The target is protein archease: MFETFEHKADIGVRGIGKTIEEAFEEAAKAMFSIMFDINCIEKKEKVTLKCNGDDLEMLLVEWLNTLLAEADLRGLAFSEFRAKIEQNSLKGEAYGEKLNVKKHKAKTEVKAATYSNLKVYEDNGRWIAECIVDV

The starting design was a 78-residue minibinder: DDDIVRRAIRLFYELVRALREVGLDEREAFRILERVYYELFDIIAEHGDPRYLRLFFRIYRRNYNQLRYYYRRLRRKQ

Here is the predicted structure of the unmutated complex.
């Protein structure tokens, strides 16, 4: 007997902060928390990066995907993030350590940040940055 | 050489960003993505630790999906 079945549900990440930078930082933290227990990732190394987008929403997707790229390139897991945004350009920092699957309690791999439910907006004195990530 | 491998992978990520900015049609964009992947694969295979080939394949799949989702969003807007 053979069968196939649907296997995956996408996950939303949402960052909330007093500034747009905080919202982007918290969205990154949300994304890495899907993959790891970020409380178990020590901040031993700093990585700097830069990304651009046509608007703030595209910039969010570039931010999240650039972080995945930098983690892959360096073999690191990140737990804390800094962003400085001017217009549609972002200068970022990510903090973490060499990836250790057991120590960091690796969970679900994030394949990509997507353009689904992509929103960056201010509401009641807070900035919100959100999108769906593909797992 | 880890530096060469890192530079090749970074170039690949920059390519994907550029493909979205240029505004190519979907078929053309994926043709270029695949072509550049194979060229950089050869560079990584020649100059780097073979373990990086598995990493680079995963990176290719990640960027393939990102580009696919980008074009899907463009069609949905129409």
């Amino acid at each position: 007997m053979f069968e196939t079945f649907e296997h995956k549900a996408d996950i939303g990440v949402r960052g909330i902060g007093k500034t747009i930078e905080e919202a982007f930082e918290e969205a990154a933290k949300a994304m890495f928390s899907i993959m790891f227990d970020i409380n178990c990732i020590e901040k031993k190394e700093k990585v700097t990066l830069k990304c651009n987008g046509d608007d703030l929403e595209m910039l969010l997707v570039e931010w999240l995907n650039t972080l995945l790229a930098e983690a892959d390139l360096r073999g690191l897991a990140f737990s804390e993030f800094r962003a400085k945004i001017e217009q549609n350009s972002l200068k970022g920092e990510a903090y973490g350590e060499k990836l250790n699957v057991k120590k960091h309690k690796a969970k679900t791999e994030v394949k990509a940040a997507t353009y689904s439910n992509l929103k960056v907006y201010e509401d009641n004195g807070r900035w919100i940055a959100e999108c769906i990530v593909d797992v | 050489d880890d530096d060469i491998v890192r530079r090749a992978i970074r170039l690949f990520y920059e390519l994907v960003r550029a493909l979205r900015e240029v505004g190519l049609d979907e078929r053309e964009a994926f043709r270029i993505l695949e072509r550049v992947y194979y060229e950089l694969f050869d560079i990584i295979a020649e100059h780097g630790d073979p373990r990086y080939l598995r990493l680079f394949f995963r990176i290719y799949r990640r960027n393939y999906n990102q580009l696919r989702y980008y074009y899907r969003r463009l069609r949905r807007k129409q």

Nothing was measured; every structure and every effect on binding is a computed prediction.

The F57L variant was predicted to bind about as well as the starting design. It traded a ring in helix 3 for a smaller aliphatic group, but neither design docked reliably. The start remained the template, the best design so far and the basis for the next variant.

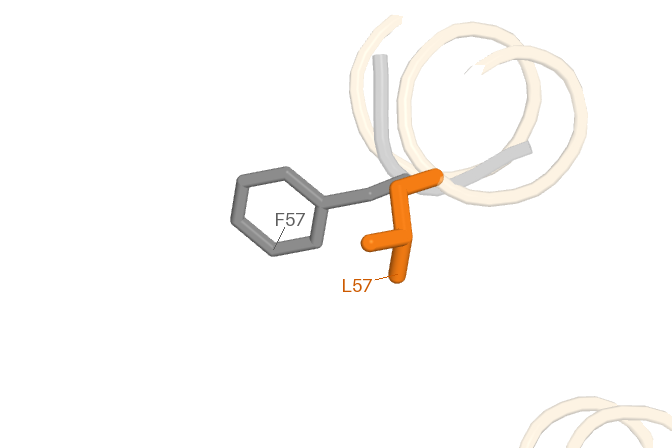
F57L, with the old side chain gray and the new orange; target residues, blue in close-ups, are too distant to appear. Only one of the repeated predictions is pictured each time, with dashes for its possible hydrogen bonds; the text counts only contacts that most of the models share.

R62Q underperformed the template in the prediction. It removed a positive charge from helix 3, but with both placements uncertain, no contact could explain the loss.

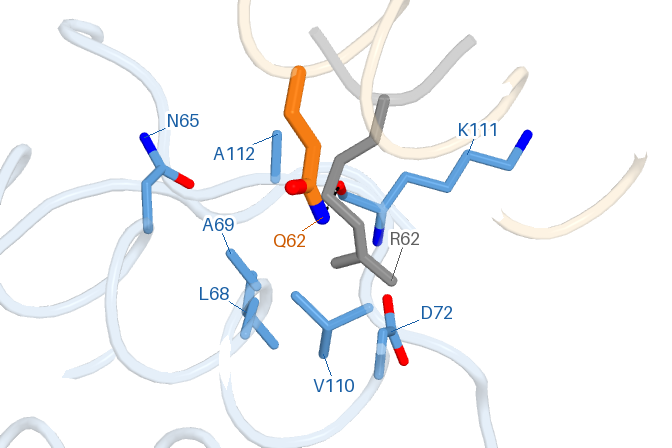
R62Q near target L68, D72 and K111.

Adding R17I was expected to weaken binding. A branched hydrophobe replaced a long cation in helix 1, again without a trustworthy interface to interpret.

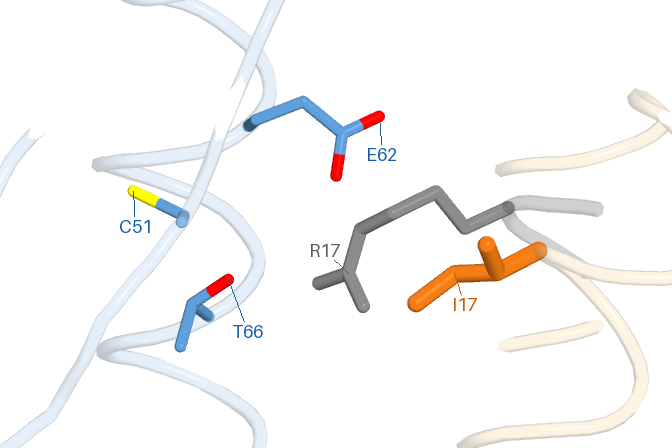
R17I near target C51, E62 and T66.

R7A+Y13F pushed predicted binding downward. Helix 1 lost a charge and a hydroxyl together, and the binding site remained unresolved.

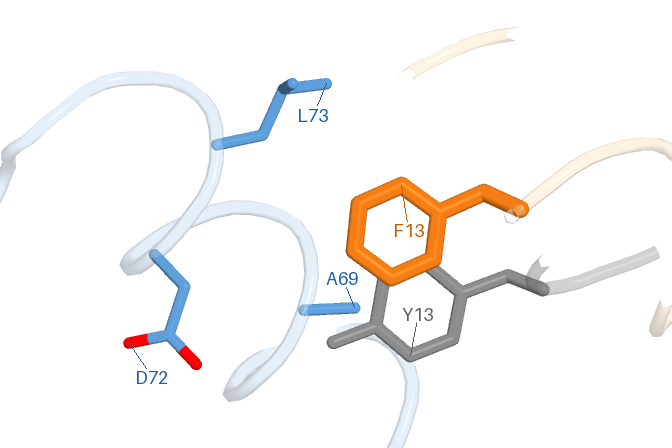
Y13F near target A69, D72 and L73.

Y13F+R58W+Y69M made for a worse predicted binder. All three substitutions removed polar groups, but the greasier surface did not settle the binder onto the target.

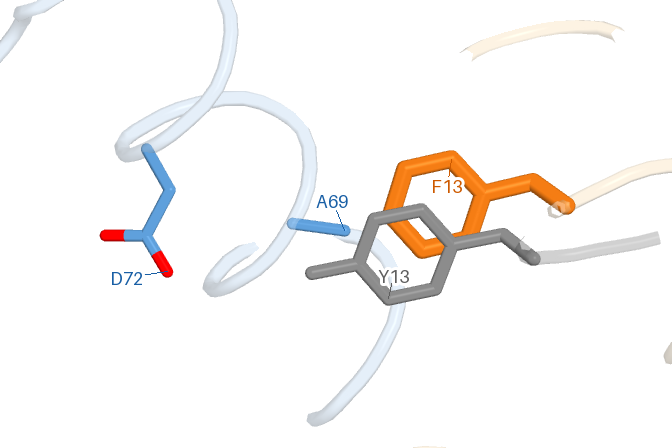
Y13F beside target A69 and D72.

The E34M+Y70F+R73Y variant was predicted to bind tighter and became the template. A defined interface appeared, with F70 and Y73 of helix 3 both resting against target M58 and Y115. Aromatic rings suit methionine and tyrosine surfaces, so this cluster probably anchored the helix. M34, in helix 2, made no lasting target contact, though no substitution was tested alone.

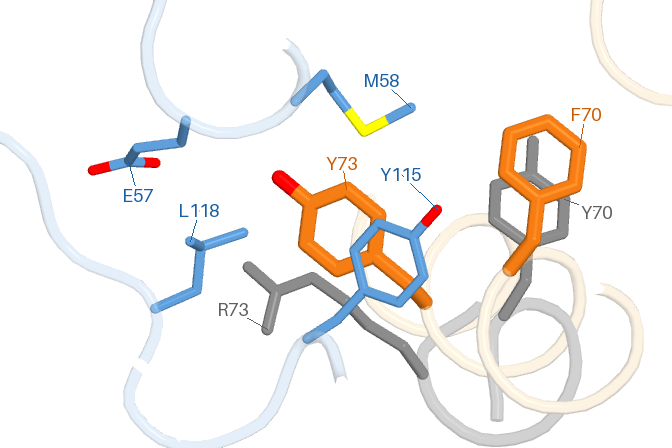
R73Y and Y70F with target M58, Y115 and L118.

Y13F+R20Y+R62K fell far below the template in predicted binding, and reliable docking vanished. Binder Y13 had hydrogen-bonded to target D72, and binder R20 had paired with target E62. Binder R62 had formed salt bridges with target D72 and E109 and hydrogen bonds to the target backbone at V110 and K111. Lysine keeps the charge but cannot reproduce arginine's fan of donors; any of these changes could have mattered.

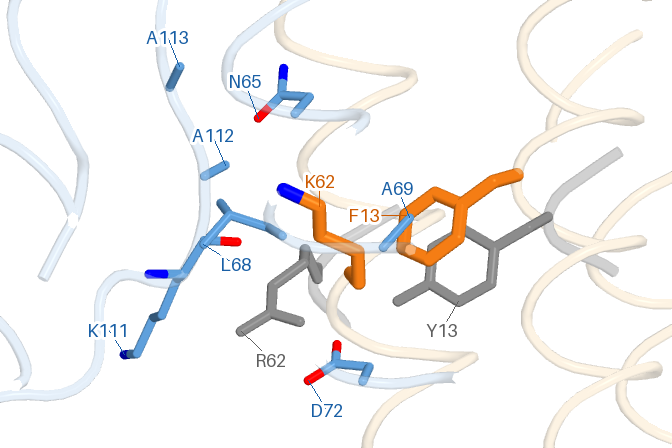
R62K and Y13F laid onto the earlier pose, near target A69, D72 and K111.

Adding I4R+R58K+Y69W was expected to tighten binding, and all three were carried forward. In helix 3, R58 had only grazed target E109, whereas K58 formed salt bridges with both D72 and E109. W69 kept the tyrosine's contacts with target T114 and Y115 and reached A112, giving up a hydrogen bond to D134. Position 4 stayed off the interface. Elsewhere, binder R10 gained a salt bridge to target E70 and binder R17 a hydrogen bond to the target's K50 backbone, while binder Y13 and R62 lost some polar contacts. Better charge pairing and a broader ring may both have helped.

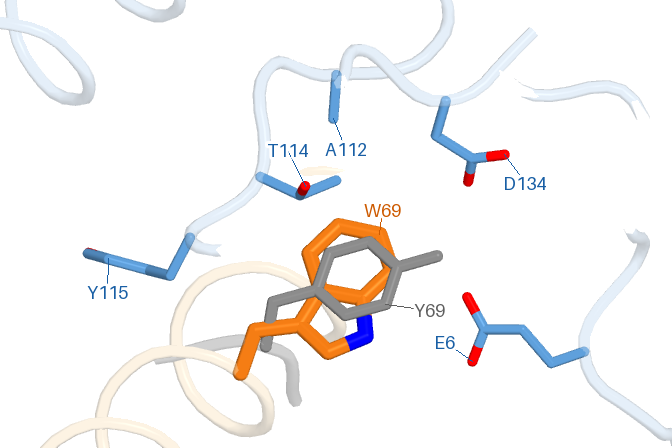
Y69W with target A112, T114, Y115 and D134.

R10I+Q66D+F70Q pushed predicted binding sharply downward and left the placement uncertain. Isoleucine could not keep the salt bridge to target E70, and glutamine removed the ring lying against target M58 and Y115. Binder Q66 had hydrogen-bonded to target N65; aspartate shortened it and brought negative charge toward a largely acidic surface. Each was a plausible cause.

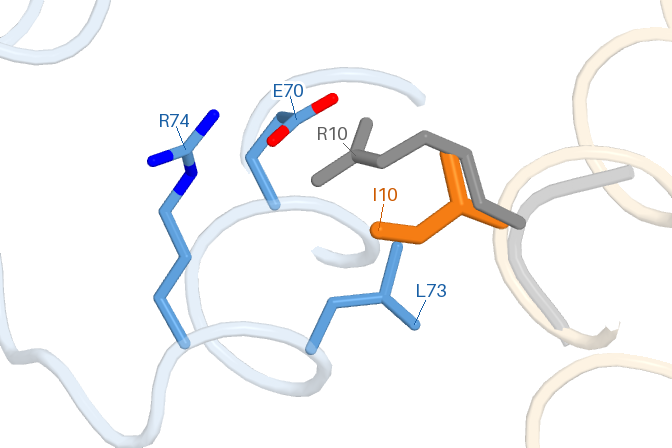
R10I laid onto the earlier pose, near target E70, L73 and R74.

I9T alone made for a far worse predicted binder, with no dependable docking. In helix 1, I9 had leaned against target L73. Threonine is also branched but is smaller and polar, suggesting that hydrophobic bulk here supported the interface, the binder's own fold, or both.

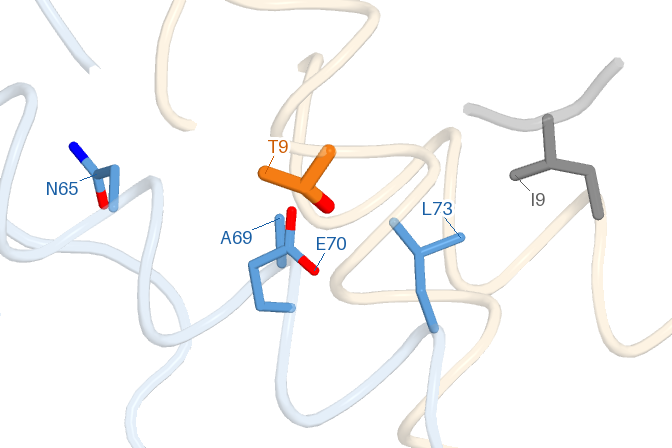
I9T laid onto the earlier pose, near target A69 and L73.

The Y13F+E21A+Q66I variant was predicted to bind far more weakly and lost its defined placement. In the template, binder Y13, E21 and Q66 had hydrogen-bonded to target T66, N52 and N65, respectively. None of the new side chains could do so, but their separate costs were unknown.

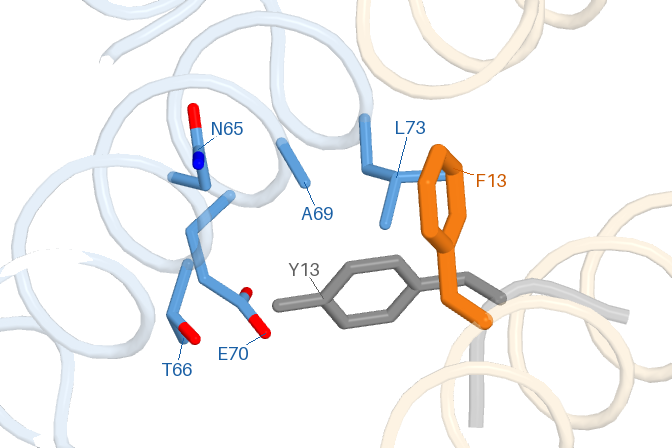
Y13F laid onto the earlier pose, near target T66, A69 and L73.

R10N+R20K+E21K greatly underperformed the template in the prediction and no longer docked convincingly. Asparagine removed the charge paired with target E70, lysine shortened the side chain reaching target E62, and E21K reversed a charge beside target N52. Helix 1 may have needed particular side-chain geometry as well as positive charge.

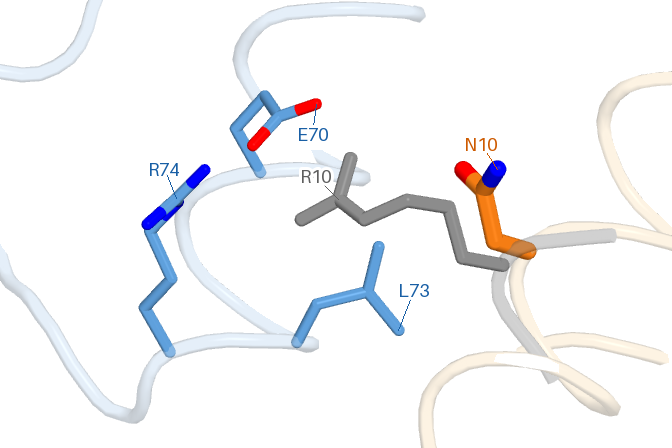
R10N near target E70, L73 and R74.

Adding N65K+L74K was expected to strengthen binding, and this variant became the template. Binder N65 had made no persistent contact, whereas K65 reached target D134, despite the like charge of target K111 nearby. K74 preserved the leucine's contact with target M58 and added a salt bridge to D54. Lysine probably suited that spot because its hydrocarbon stem could cover methionine while its tip met the acid.

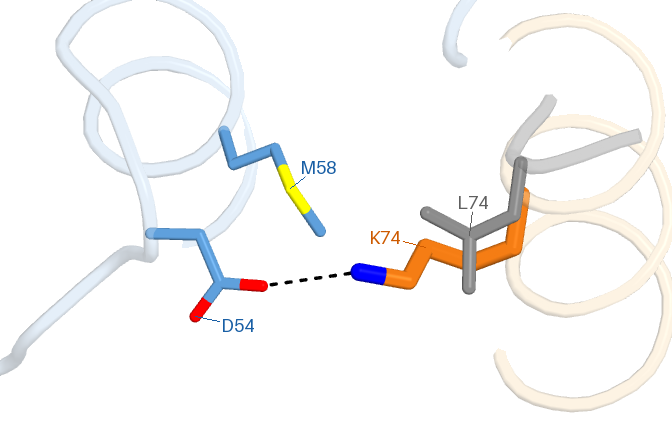
L74K with target D54 and M58.

Y13F+R17Q+Q66V drove predicted binding steeply down. F13 still touched target T66 and A69 but lost the hydrogen bond to T66 and the contact with L73. Binder R17 had also hydrogen-bonded to target T66, which the shorter glutamine merely brushed. V66 stayed against target N65, so the contacts pointed toward the helix 1 substitutions.

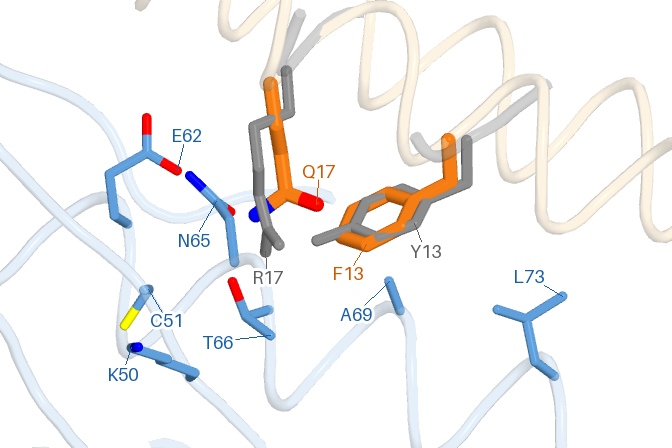
Y13F and R17Q with target E62, T66, A69 and L73.

K65F+F70Y made for a poorer predicted binder. F65 surrendered the salt bridge to target D134 and found no steady partner, while Y70 kept target M58 but lost Y115. Relieving the repulsion from target K111 apparently did not compensate.

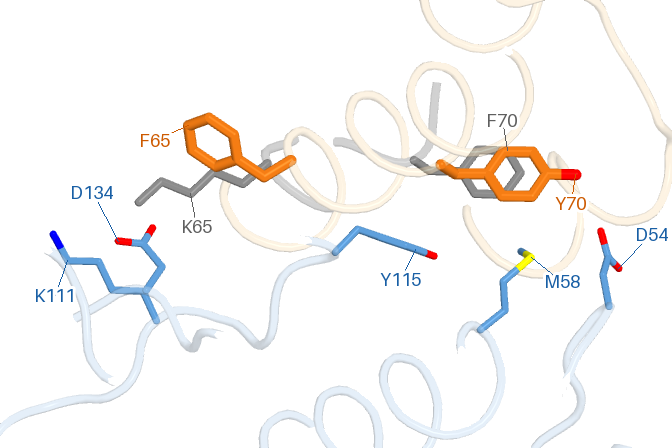
F70Y and K65F with target M58, K111, Y115 and D134.

The Q66V variant was predicted to bind tighter and became the template. Glutamine had rested on target N65; valine lightly touched N65, A112, A113 and Y115, and binder R17 lost its hydrogen bond to target T66. These contacts did not clearly explain the gain. The result did suggest that Y13F, R17Q or both had caused the large loss when combined with this valine.

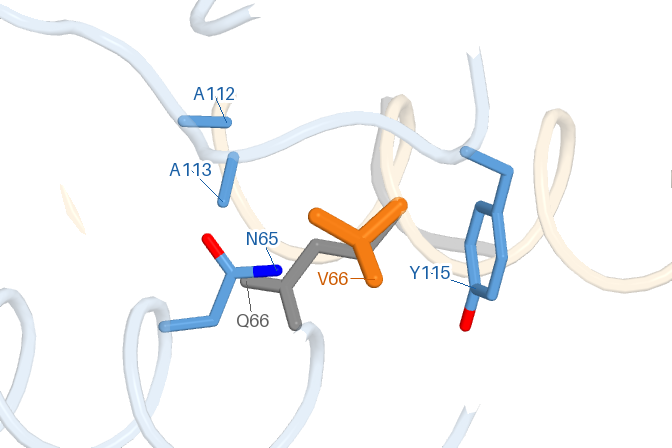
Q66V with target N65, A112, A113 and Y115.

L11R+R17Q+H47Y underperformed the template in predicted binding. Binder position 17 exchanged a hydrogen bond to the target's K50 backbone for one to T66, perhaps a poorer use of that site. Positions 11 and 47 had no stable target contact before or after, though they could have affected the binder's fold.

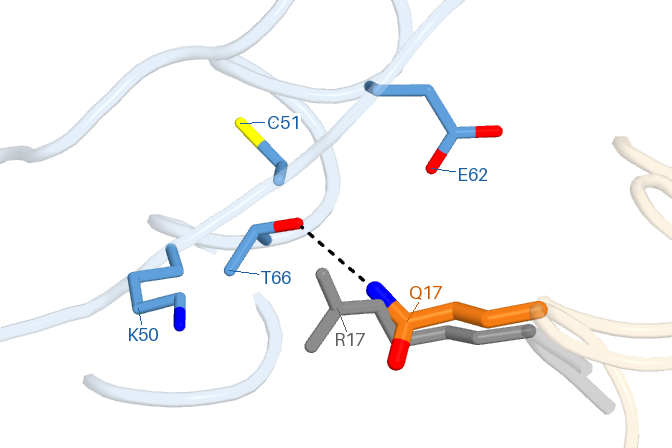
R17Q with target K50, E62 and T66.

The best design carried I4R+E34M+R58K+N65K+Q66V+Y69W+Y70F+R73Y+L74K, had a confidently modelled interface and was predicted to bind far better than the start: DDDRVRRAIRLFYELVRALREVGLDEREAFRILMRVYYELFDIIAEHGDPRYLRLFFKIYRRNYKVLRWFYRYKRRKQ

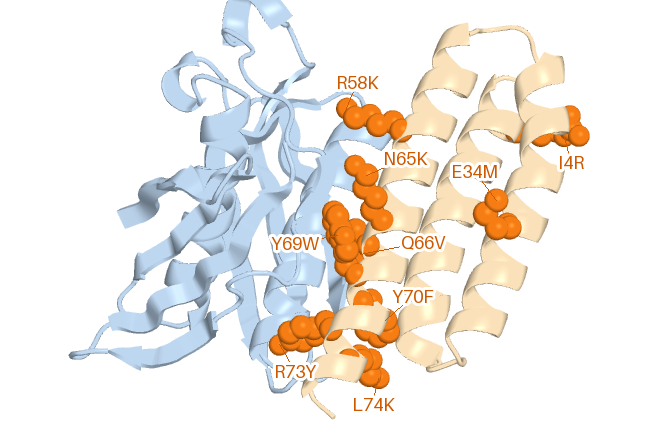
The final complex, with the target pale blue, the binder pale orange and substituted side chains as orange spheres.

The predictions favored an aromatic cluster on helix 3 flanked by positive charges. Binder W69, F70 and Y73 gathered around target Y115, the last two also covering target M58. Long cations met the target's acids: binder K58 with D72 and E109, R62 with D72, K65 with D134, K74 with D54 and K77 with D55. Valine was preferred to glutamine at binder position 66.

On helix 1, the predictions favored hydrophobic I9, a tyrosine at 13 to hydrogen-bond with target T66, and arginines at 10, 17 and 20 to reach target E70, the K50 backbone and E62. The clearest substitutions to avoid were I9T, R17I and R62Q, each unfavorable alone. Every variant containing Y13F also lost ground, as did those replacing binder R10, R20 or F70, although those warnings rested on combined substitutions.